# Tuning an antibody Fv against a Bacillales histidine phosphatase family protein

The target is a histidine phosphatase family protein from Bacillales. Its site combines helices and loops, with lysines and arginines flanking a patch of proline, tyrosine and exposed backbone.

Target sequence: MKKLYCIRHCSAEGQHPDAALTADGEKQALDLFLYMKELEIDVIISSPYVRAKQTVRHLAESKKLKIEVDARLGERRLAGTDLPDWLEHLKRSFEDEHAVLPGGESSYEASKRALSLVDDLLQRKENHIALVTHGNLLALLLKAFDPSAGFHTWQALTNPDVYEIDLTEKRVRRLWA

Starting Fv: VH: EVQLVQSGAEVKKPGASVKVSCKASGYTFTDYDIYWVRQAPGQGLEWIGEIEFDQDDANFNEKFKSRATLTVDTSTSTAYLELSSLRSEDTAVYYCARGYNLYYWGQGTLVTVSS VL: DIQMTQSPSSLSASVGDRVTITCKASQNIYGWLAWFQQKPGKAPKGLIYSTSNLQSGVPSRFSGSGSGTDFTLTISSLQPEDFATYYCQQHNNNYLTFGQGTKVEIK

A model of the two together, with the target as the first chain:
Amino acid sequence: MKKLYCIRHCSAEGQHPDAALTADGEKQALDLFLYMKELEIDVIISSPYVRAKQTVRHLAESKKLKIEVDARLGERRLAGTDLPDWLEHLKRSFEDEHAVLPGGESSYEASKRALSLVDDLLQRKENHIALVTHGNLLALLLKAFDPSAGFHTWQALTNPDVYEIDLTEKRVRRLWA
Amino acid sequence: EVQLVQSGAEVKKPGASVKVSCKASGYTFTDYDIYWVRQAPGQGLEWIGEIEFDQDDANFNEKFKSRATLTVDTSTSTAYLELSSLRSEDTAVYYCARGYNLYYWGQGTLVTVSS
Amino acid sequence: DIQMTQSPSSLSASVGDRVTITCKASQNIYGWLAWFQQKPGKAPKGLIYSTSNLQSGVPSRFSGSGSGTDFTLTISSLQPEDFATYYCQQHNNNYLTFGQGTKVEIK
């Protein structure tokens, strides 16, 4: 019965929380709205990052829904500083969920906060929930319901991307093509 | 470059209202929420409220909810804070700021409430 | 409603000292903790966002750490220009709160 539509934000100018969508990202947000306008959506909950909120602006306006903000949907922090070998560290974090770099959070910690939000949503009345988040966190959320998800899932994500999680059947499927 | 330029200092009597402006430049005004924060002399920072452009809605610190009004004029890229029923303890510097973590700040507007 | 408690309220230190300021939230804020510096007569200036990320142009002697409810700002070697009041700030969902501030004075 209860379903999550998990959305990775559209193409963005950068990684800072205030980084906006690119011009291409704005076009992608319109395409996302056109795709999702036919879906039943009862509530929209977004990462606080500007690019995440912008991704669903058209959908929210069309559905006459407020974009609720939840800090648990923020991107997983890999490290406190930029790393030239960040991709290898990211891959390793899917293999060892407790691996953590200075200034960052582990995949375990990020998964735990995302699942804490899911636990709260099970208590809400809304049955069709759109969640807007980021690539690393989305892959970790999907992995909680599909054990085969991992680094390859993250690699295959696009901007935007949409996955459905059926919380009753604990089934994951990709909706975006 | 992002700039937030506020209106000049105000002197008001108790019971009056004040309207502080915050003119934004250097970015797409409607892409970012505007936050209002004040600081009484010798005191810390106190959040007043925010206006969310995407939802045409405002959130307030409960302390100010009955007396504060937040508005915007998108044609001039200007945000406004109006505070009514002023008291002497409302004497403070009033700041506007942009972004979820208040990355950009206006220069501040001193509002003095004295009889 | 999330309360932010800074410690200490003030401190005196010498140039070159390591300075540590703590901030405790009344509930989990999921790393949405920022640090600000304010000098007299000036607007606050952002130092750190998201617990540990330095804002552009902020010297590397500043660092942030923490998780859950407990957070720390560290200045590894205090400089004369670091005289200021420091505030932590959380923005978890619909409410924004500041700590009461920590004044750093040169001894």
């Amino acid at each position: 019965m209860k379903k999550l539509y998990c959305i990775r934000h559209c193409s963005a100018e950068g990684q800072h929380p205030d980084a906006a969508l690119t011009a291409d990202g704005e076009k992608q947000a319109l395409d996302l709205f056109l795709y999702m306008k036919e879906l039943e959506i009862d509530v929209i909950i977004s990462s606080p990052y500007v690019r995440a909120k912008q991704t669903v602006r058209h959908l929210a306006e069309s559905k006459k829904l407020k974009i609720e903000v939840d800090a648990r949907l923020g991107e997983r922090r890999l490290a406190g500083t930029d790393l030239p070998d960040w991709l290898e560290h990211l891959k390793r974090s899917f293999e060892d969920e407790h691996a953590v770099l200075p200034g960052g959070e582990s995949s375990y910690e990020a998964s735990k906060r995302a699942l804490s939000l899911v636990d709260d949503l099970l208590q809400r009345k809304e049955n069709h929930i759109a969640l807007v988040t980021h690539g690393n966190l989305l892959a970790l959320l999907l992995k909680a319901f599909d054990p085969s998800a991992g680094f390859h899932t993250w690699q295959a994500l696009t901007n935007p991307d949409v996955y459905e999680i059926d919380l009753t059947e604990k089934r994951v499927r990709r909706l975006w093509a | 470059e992002v700039q937030l330029v506020q209106s000049g200092a105000e002197v008001k009597k108790p019971g009056a209202s004040v309207k502080v402006s915050c003119k934004a430049s250097g970015y797409t005004f409607t892409d970012y929420d505007i936050y209002w924060v004040r600081q009484a002399p010798g005191q810390g920072l106190e959040w007043i409220g925010e206006i969310e452009f995407d939802q045409d809605d405002a959130n307030f610190n409960e302390k100010f909810k009955s007396r504060a009004t937040l508005t915007v004029d998108t044609s001039t890229s200007t945000a406004y804070l109006e505070l009514s029923s002023l008291r002497s303890e409302d004497t403070a510097v009033y700041y506007c700021a942009r972004g979820y973590n208040l990355y950009y700040w206006g220069q501040g507007t001193l509002v003095t409430v004295s009889s | 409603d999330i309360q932010m408690t800074q410690s200490p309220s003030s401190l005196s230190a010498s140039v070159g000292d390591r300075v540590t300021i703590t901030c405790k939230a009344s509930q989990n804020i999921y790393g949405w903790l920022a640090w600000f510096q304010q000098k007299p007569g000036k607007a606050p200036k952002g130092l750190i966002y998201s617990t540990s990320n330095l804002q552009s142009g902020v010297p590397s002697r500043f660092s942030g750490s923490g998780s859950g409810t407990d957070f720390t700002l560290t200045i590894s070697s205090l400089q004369p220009e670091d005289f200021a009041t420091y505030y932590c700030q959380q923005h978890n969902n619909n409410y924004l709160t500041f700590g009461q501030g920590t004044k750093v004075e040169i001894k």

Every structure and binding effect here, however plausible, was computed rather than measured. Binder residues carry H: (heavy) or L: (light), target residues have no prefix, and numbering is sequential along each chain. Each variant was compared with the reference, the best design up to that point.

## 1. H:Q55N/L:W32Y

H:Gln55 in CDR-H2 lay against Lys66 and Ile67, while L:Trp32 in CDR-L1 covered Pro48, Tyr49 and Ala71. The predicted effect was negative. L:Tyr32 kept those contacts and added a hydrogen bond to the Gly74 backbone, but the shorter H:Asn55 disengaged and L:Ser52 lost Gly103, perhaps outweighing that addition.

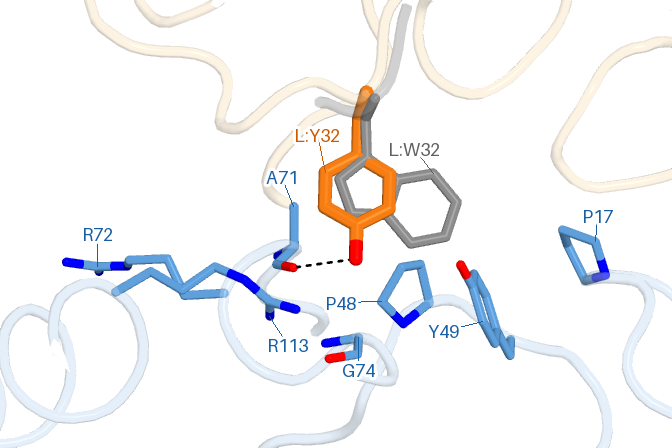
L:W32Y near Pro48, Tyr49, Ala71 and Gly74, with the old side chain gray, the new one orange and target residues blue. The close-ups each come from a single predicted structure, whose polar contacts are dashed; the text follows the consensus of the predictions, so the two can differ.

## 2. H:Y103I/L:Y30R

H:Tyr103 in CDR-H3 grazed Asp18, and L:Tyr30 in CDR-L1 rested on Arg72 and Arg113. The calculation strongly disfavored the pair. No reliable pose emerged, although placing arginine beside two others could cause repulsion.

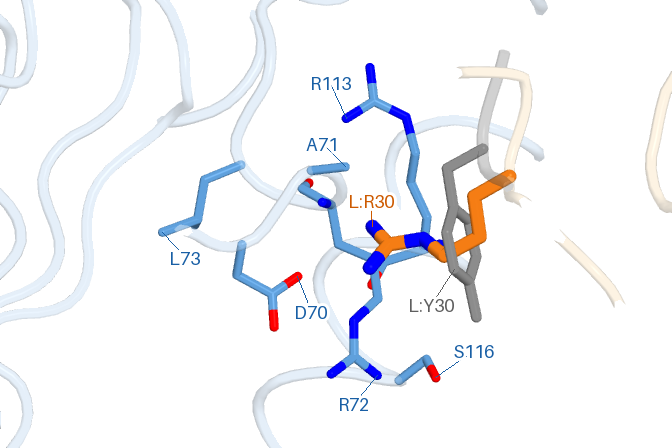
L:Y30R laid onto the reference pose, near Arg72 and Arg113.

## 3. L:Y30F/L:S52L

L:Tyr30 lay against the two arginines, and L:Ser52 in CDR-L2 hydrogen-bonded to the Gly103 backbone. A large predicted loss followed. Phenylalanine kept both arginine contacts, while leucine met Gly80 and Gly103 without the hydrogen bond. Either missing hydroxyl might have mattered.

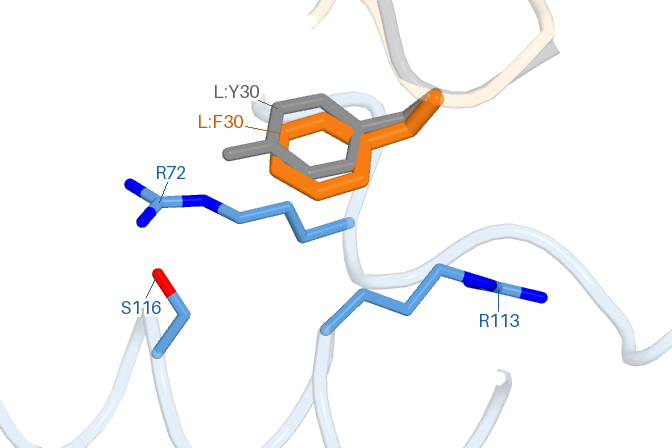
L:Y30F beside Arg72, Arg113 and Ser116.

## 4. H:Q55K/L:Y30Q

H:Gln55 touched Lys66 and Ile67, and L:Tyr30 met Arg72 and Arg113. This variant was predicted to bind much more weakly. It could not be placed confidently, so repulsion from Lys66 and loss of aromatic packing remain only possible causes.

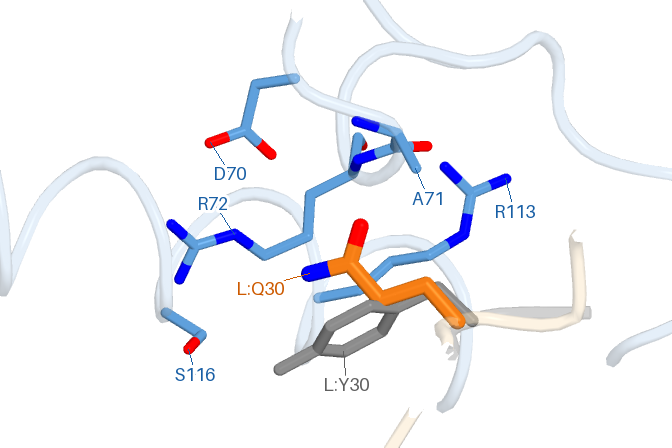
L:Y30Q superimposed on the reference pose, near Arg72 and Arg113.

## 5. H:Y103R/L:N92H

H:Tyr103 skimmed Asp18, as L:Asn92 in CDR-L3 did Ala71. The predicted effect was strongly negative. H:Arg103 stayed peripheral and L:His92 settled against Ala71, but neighboring L:Asn93 lost its hydrogen bond to that residue's backbone. That loss, or extra positive charge near a basic site, may have been responsible.

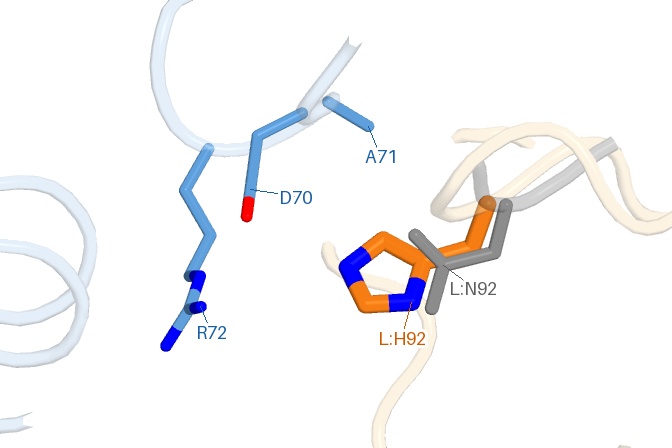
L:N92H beside Asp70, Ala71 and Arg72.

## 6. H:N101T/L:W32Y

H:Asn101 in CDR-H3 hardly reached Pro17, whereas L:Trp32 contacted Pro48, Tyr49 and Ala71. The pair was expected to enhance affinity and became the reference. H:Thr101 nestled against His16 and Pro17 and hydrogen-bonded to Asp18 through both backbone and side chain. L:Tyr32 bonded to the Ala71 and Gly74 backbones, and the L:Tyr30 backbone to Arg77. Since L:W32Y also appeared in the disfavored variant 1, threonine seems the likelier contributor, though neither was tested alone.

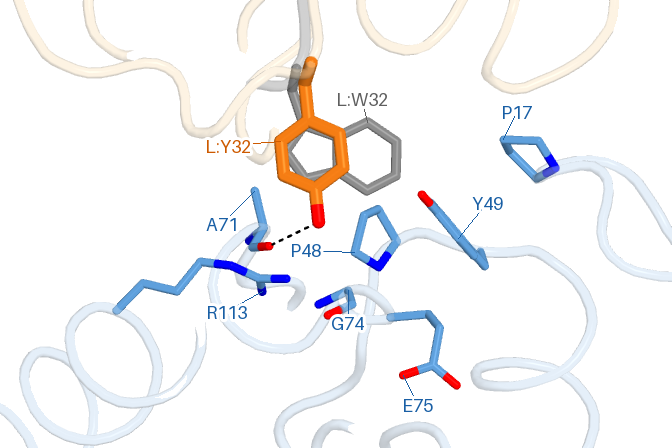
L:W32Y among Tyr49, Ala71 and Gly74.

## 7. H:Q55N/L:N53S

H:Gln55 now hydrogen-bonded to the Ile67 backbone, and L:Asn53 in CDR-L2 brushed Gly80. The result was a predicted gain, and both substitutions were carried forward. H:Asn55 kept the bond and also touched Lys66, while L:Ser53 remained marginal. Arg57 gained a salt bridge with H:Asp54 and a hydrogen bond with the H:Thr30 backbone, which may explain the gain. Asparagine had disengaged in variant 1, so its behavior apparently depended on context.

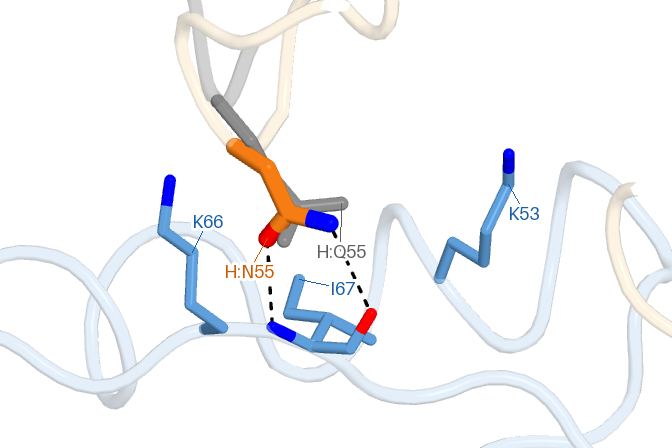
H:Q55N beside Lys53, Lys66 and Ile67.

## 8. H:N55P/L:S52E

H:Asn55 and L:Ser52 hydrogen-bonded to the backbones of Ile67 and Gly103, respectively. Replacing them was expected to reduce affinity. Proline made no lasting contact, and glutamate only skirted Arg77, Gly80 and Gly103. Losing both bonds and the H:Asp54 salt bridge probably contributed.

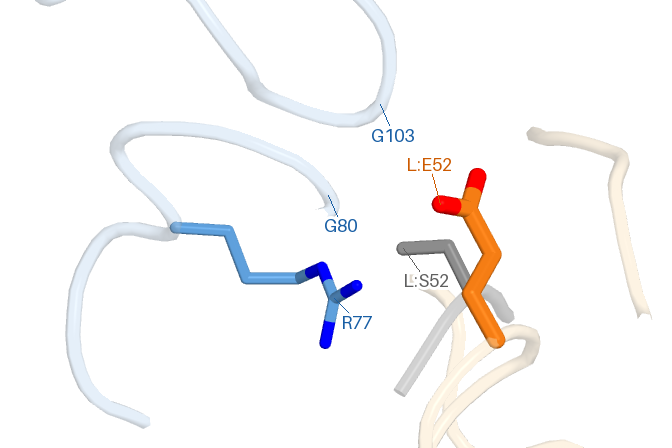
L:S52E near Arg77, Gly80 and Gly103.

## 9. L:G31S/L:S52D

L:Gly31 in CDR-L1 scarcely touched Arg77, while L:Ser52 bonded to Gly103. The calculation disfavored this variant. L:Ser31 added little, and L:Asp52 traded the Gly103 bond for a salt bridge with Arg77. Such a bridge may not repay the cost of stripping water from two charges.

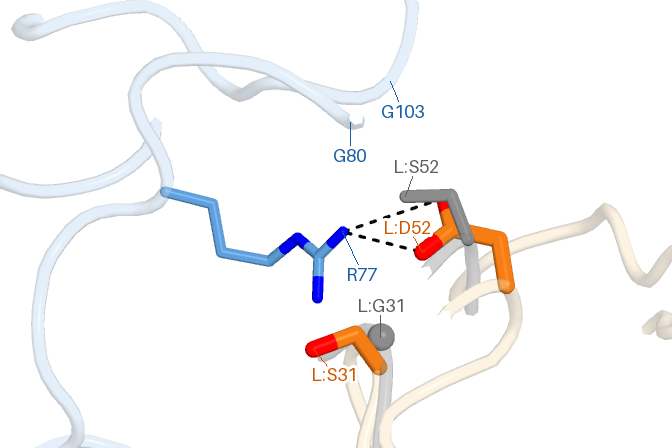
L:G31S/L:S52D near Arg77, Gly80 and Gly103.

## 10. H:N55Y/H:Y100F

H:Asn55 contacted Lys66 and Ile67, while H:Tyr100 in CDR-H3 lay on Pro17 and Pro48 and bonded through its backbone to Asp18. The predicted effect was neutral, and the reference stayed. H:Phe100 retained Pro48 and Asp18, suggesting the hydroxyl was dispensable. H:Tyr55 disengaged, but new packing of H:Phe53 against Lys53 and Arg57 may have compensated.

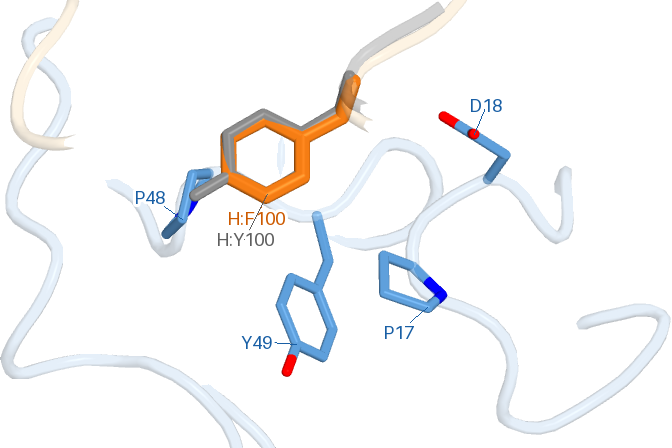
H:Y100F among Pro17, Asp18, Pro48 and Tyr49.

## 11. H:Y100R/L:Q55T

H:Tyr100 sat against the two prolines, and L:Gln55 in CDR-L2 hydrogen-bonded to His16. The predicted loss was large. H:Arg100 still reached Pro48 but brought its charge close to Lys53, L:Thr55 lost His16, and H:Thr101 lost its backbone bond to Asp18. Repulsion and missing hydrogen bonds could both have counted.

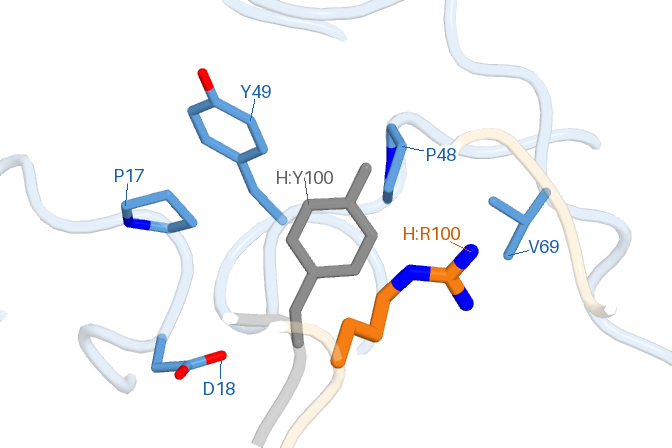
H:Y100R near Pro17, Asp18 and Pro48.

## 12. H:N55I/L:S50I

H:Asn55 bonded to Ile67, while L:Ser50 in CDR-L2 lightly touched Pro17, Tyr49 and Arg77. Predicted affinity was essentially unchanged, and neither substitution was kept. H:Ile55 contacted only Lys66, but L:Ile50 pressed against Pro17 and Arg77, possibly offsetting the lost bond.

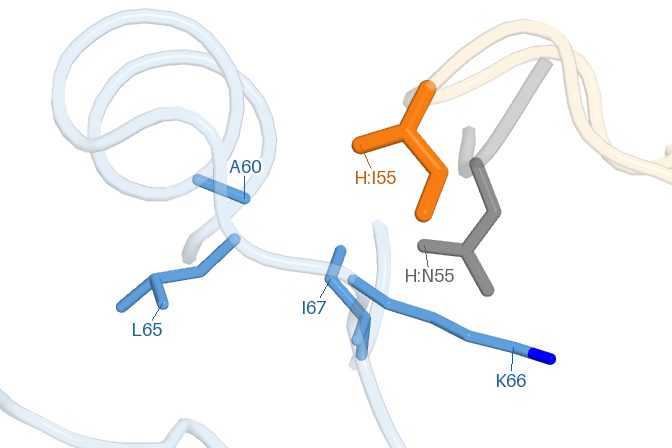
H:N55I beside Lys66 and Ile67.

## 13. H:Y32V/L:S52N

H:Tyr32 in CDR-H1 contacted Asp18 and Val50 and hydrogen-bonded to the Asp18 backbone, while L:Ser52 bonded to Gly103. The variant was predicted to bind more weakly. L:Asn52 preserved its bond, whereas the short H:Val32 only grazed Val50, making the lost tyrosine the more plausible cause.

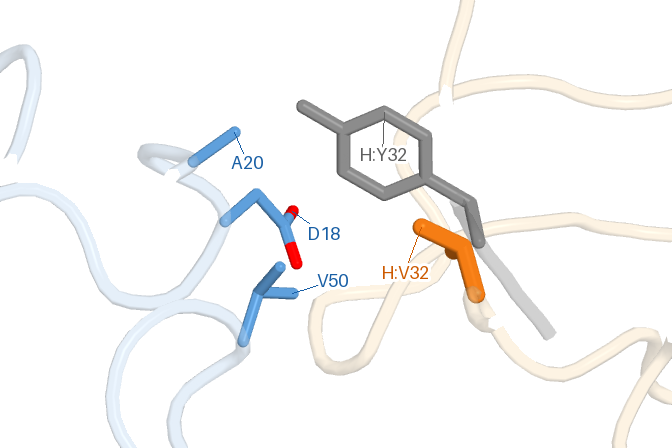
H:Y32V near Asp18, Ala20 and Val50.

## 14. H:D54E/L:N92F

H:Asp54 in CDR-H2 formed a salt bridge with Arg57, and L:Asn92 made slight contact with Ala71. The calculation favored the pair, and both were kept. The longer H:Glu54 bridged to Lys53 instead and lay against Ile67, while L:Phe92 covered Ala71 and Arg72. Added packing at either position may have helped.

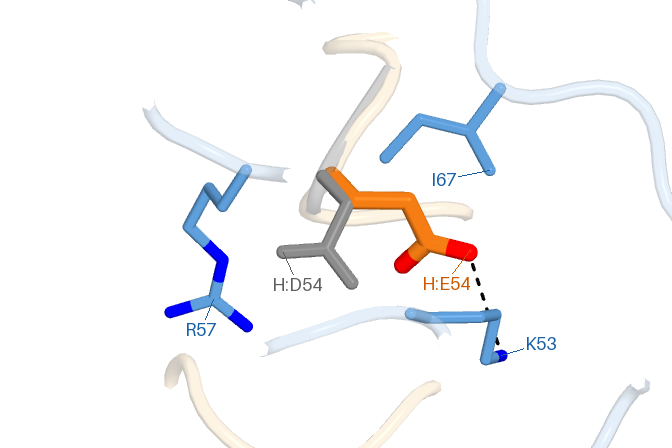
H:D54E among Lys53, Arg57 and Ile67.

## The resulting design

Variant 14 was the best overall and was predicted to bind far more tightly than the start, with a confidently modelled interface. It carried H:D54E/H:Q55N/H:N101T and L:W32Y/L:N53S/L:N92F.

Final Fv: VH: EVQLVQSGAEVKKPGASVKVSCKASGYTFTDYDIYWVRQAPGQGLEWIGEIEFENDDANFNEKFKSRATLTVDTSTSTAYLELSSLRSEDTAVYYCARGYTLYYWGQGTLVTVSS VL: DIQMTQSPSSLSASVGDRVTITCKASQNIYGYLAWFQQKPGKAPKGLIYSTSSLQSGVPSRFSGSGSGTDFTLTISSLQPEDFATYYCQQHFNNYLTFGQGTKVEIK

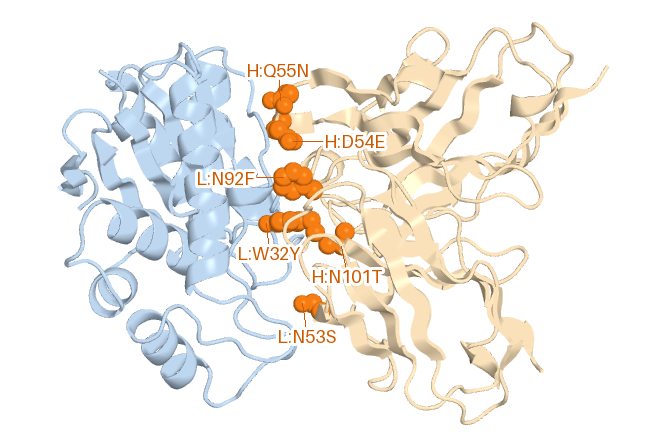
The final complex, with the target pale blue, the binder pale orange and side chains that differ from the start as orange spheres.

## What this target wants

The predictions favor acidic side chains facing the basic patch: H:Asp31 at Arg57, H:Asp33 and H:Glu54 at Lys53, and H:Asp57 at Lys66. They favor aromatic rings for packing, with H:Tyr32 at Asp18 and Val50, H:Tyr100 at Pro48, L:Tyr49 at His16 and Pro17, L:Tyr30 at Arg72 and Arg113, and L:Tyr32 and L:Phe92 around Ala71. Neutral polar residues supply hydrogen bonds: H:Thr101 to Asp18, L:Gln55 to His16, L:Ser52 to Gly103, and the more replaceable H:Asn55 to Ile67.

The predictions argue against adding positive charge, removing the rings of H:Tyr32, H:Tyr100 or L:Tyr30, and making L:Ser52 acidic or hydrophobic. Because substitutions always came in pairs, each single-position preference remains an inference.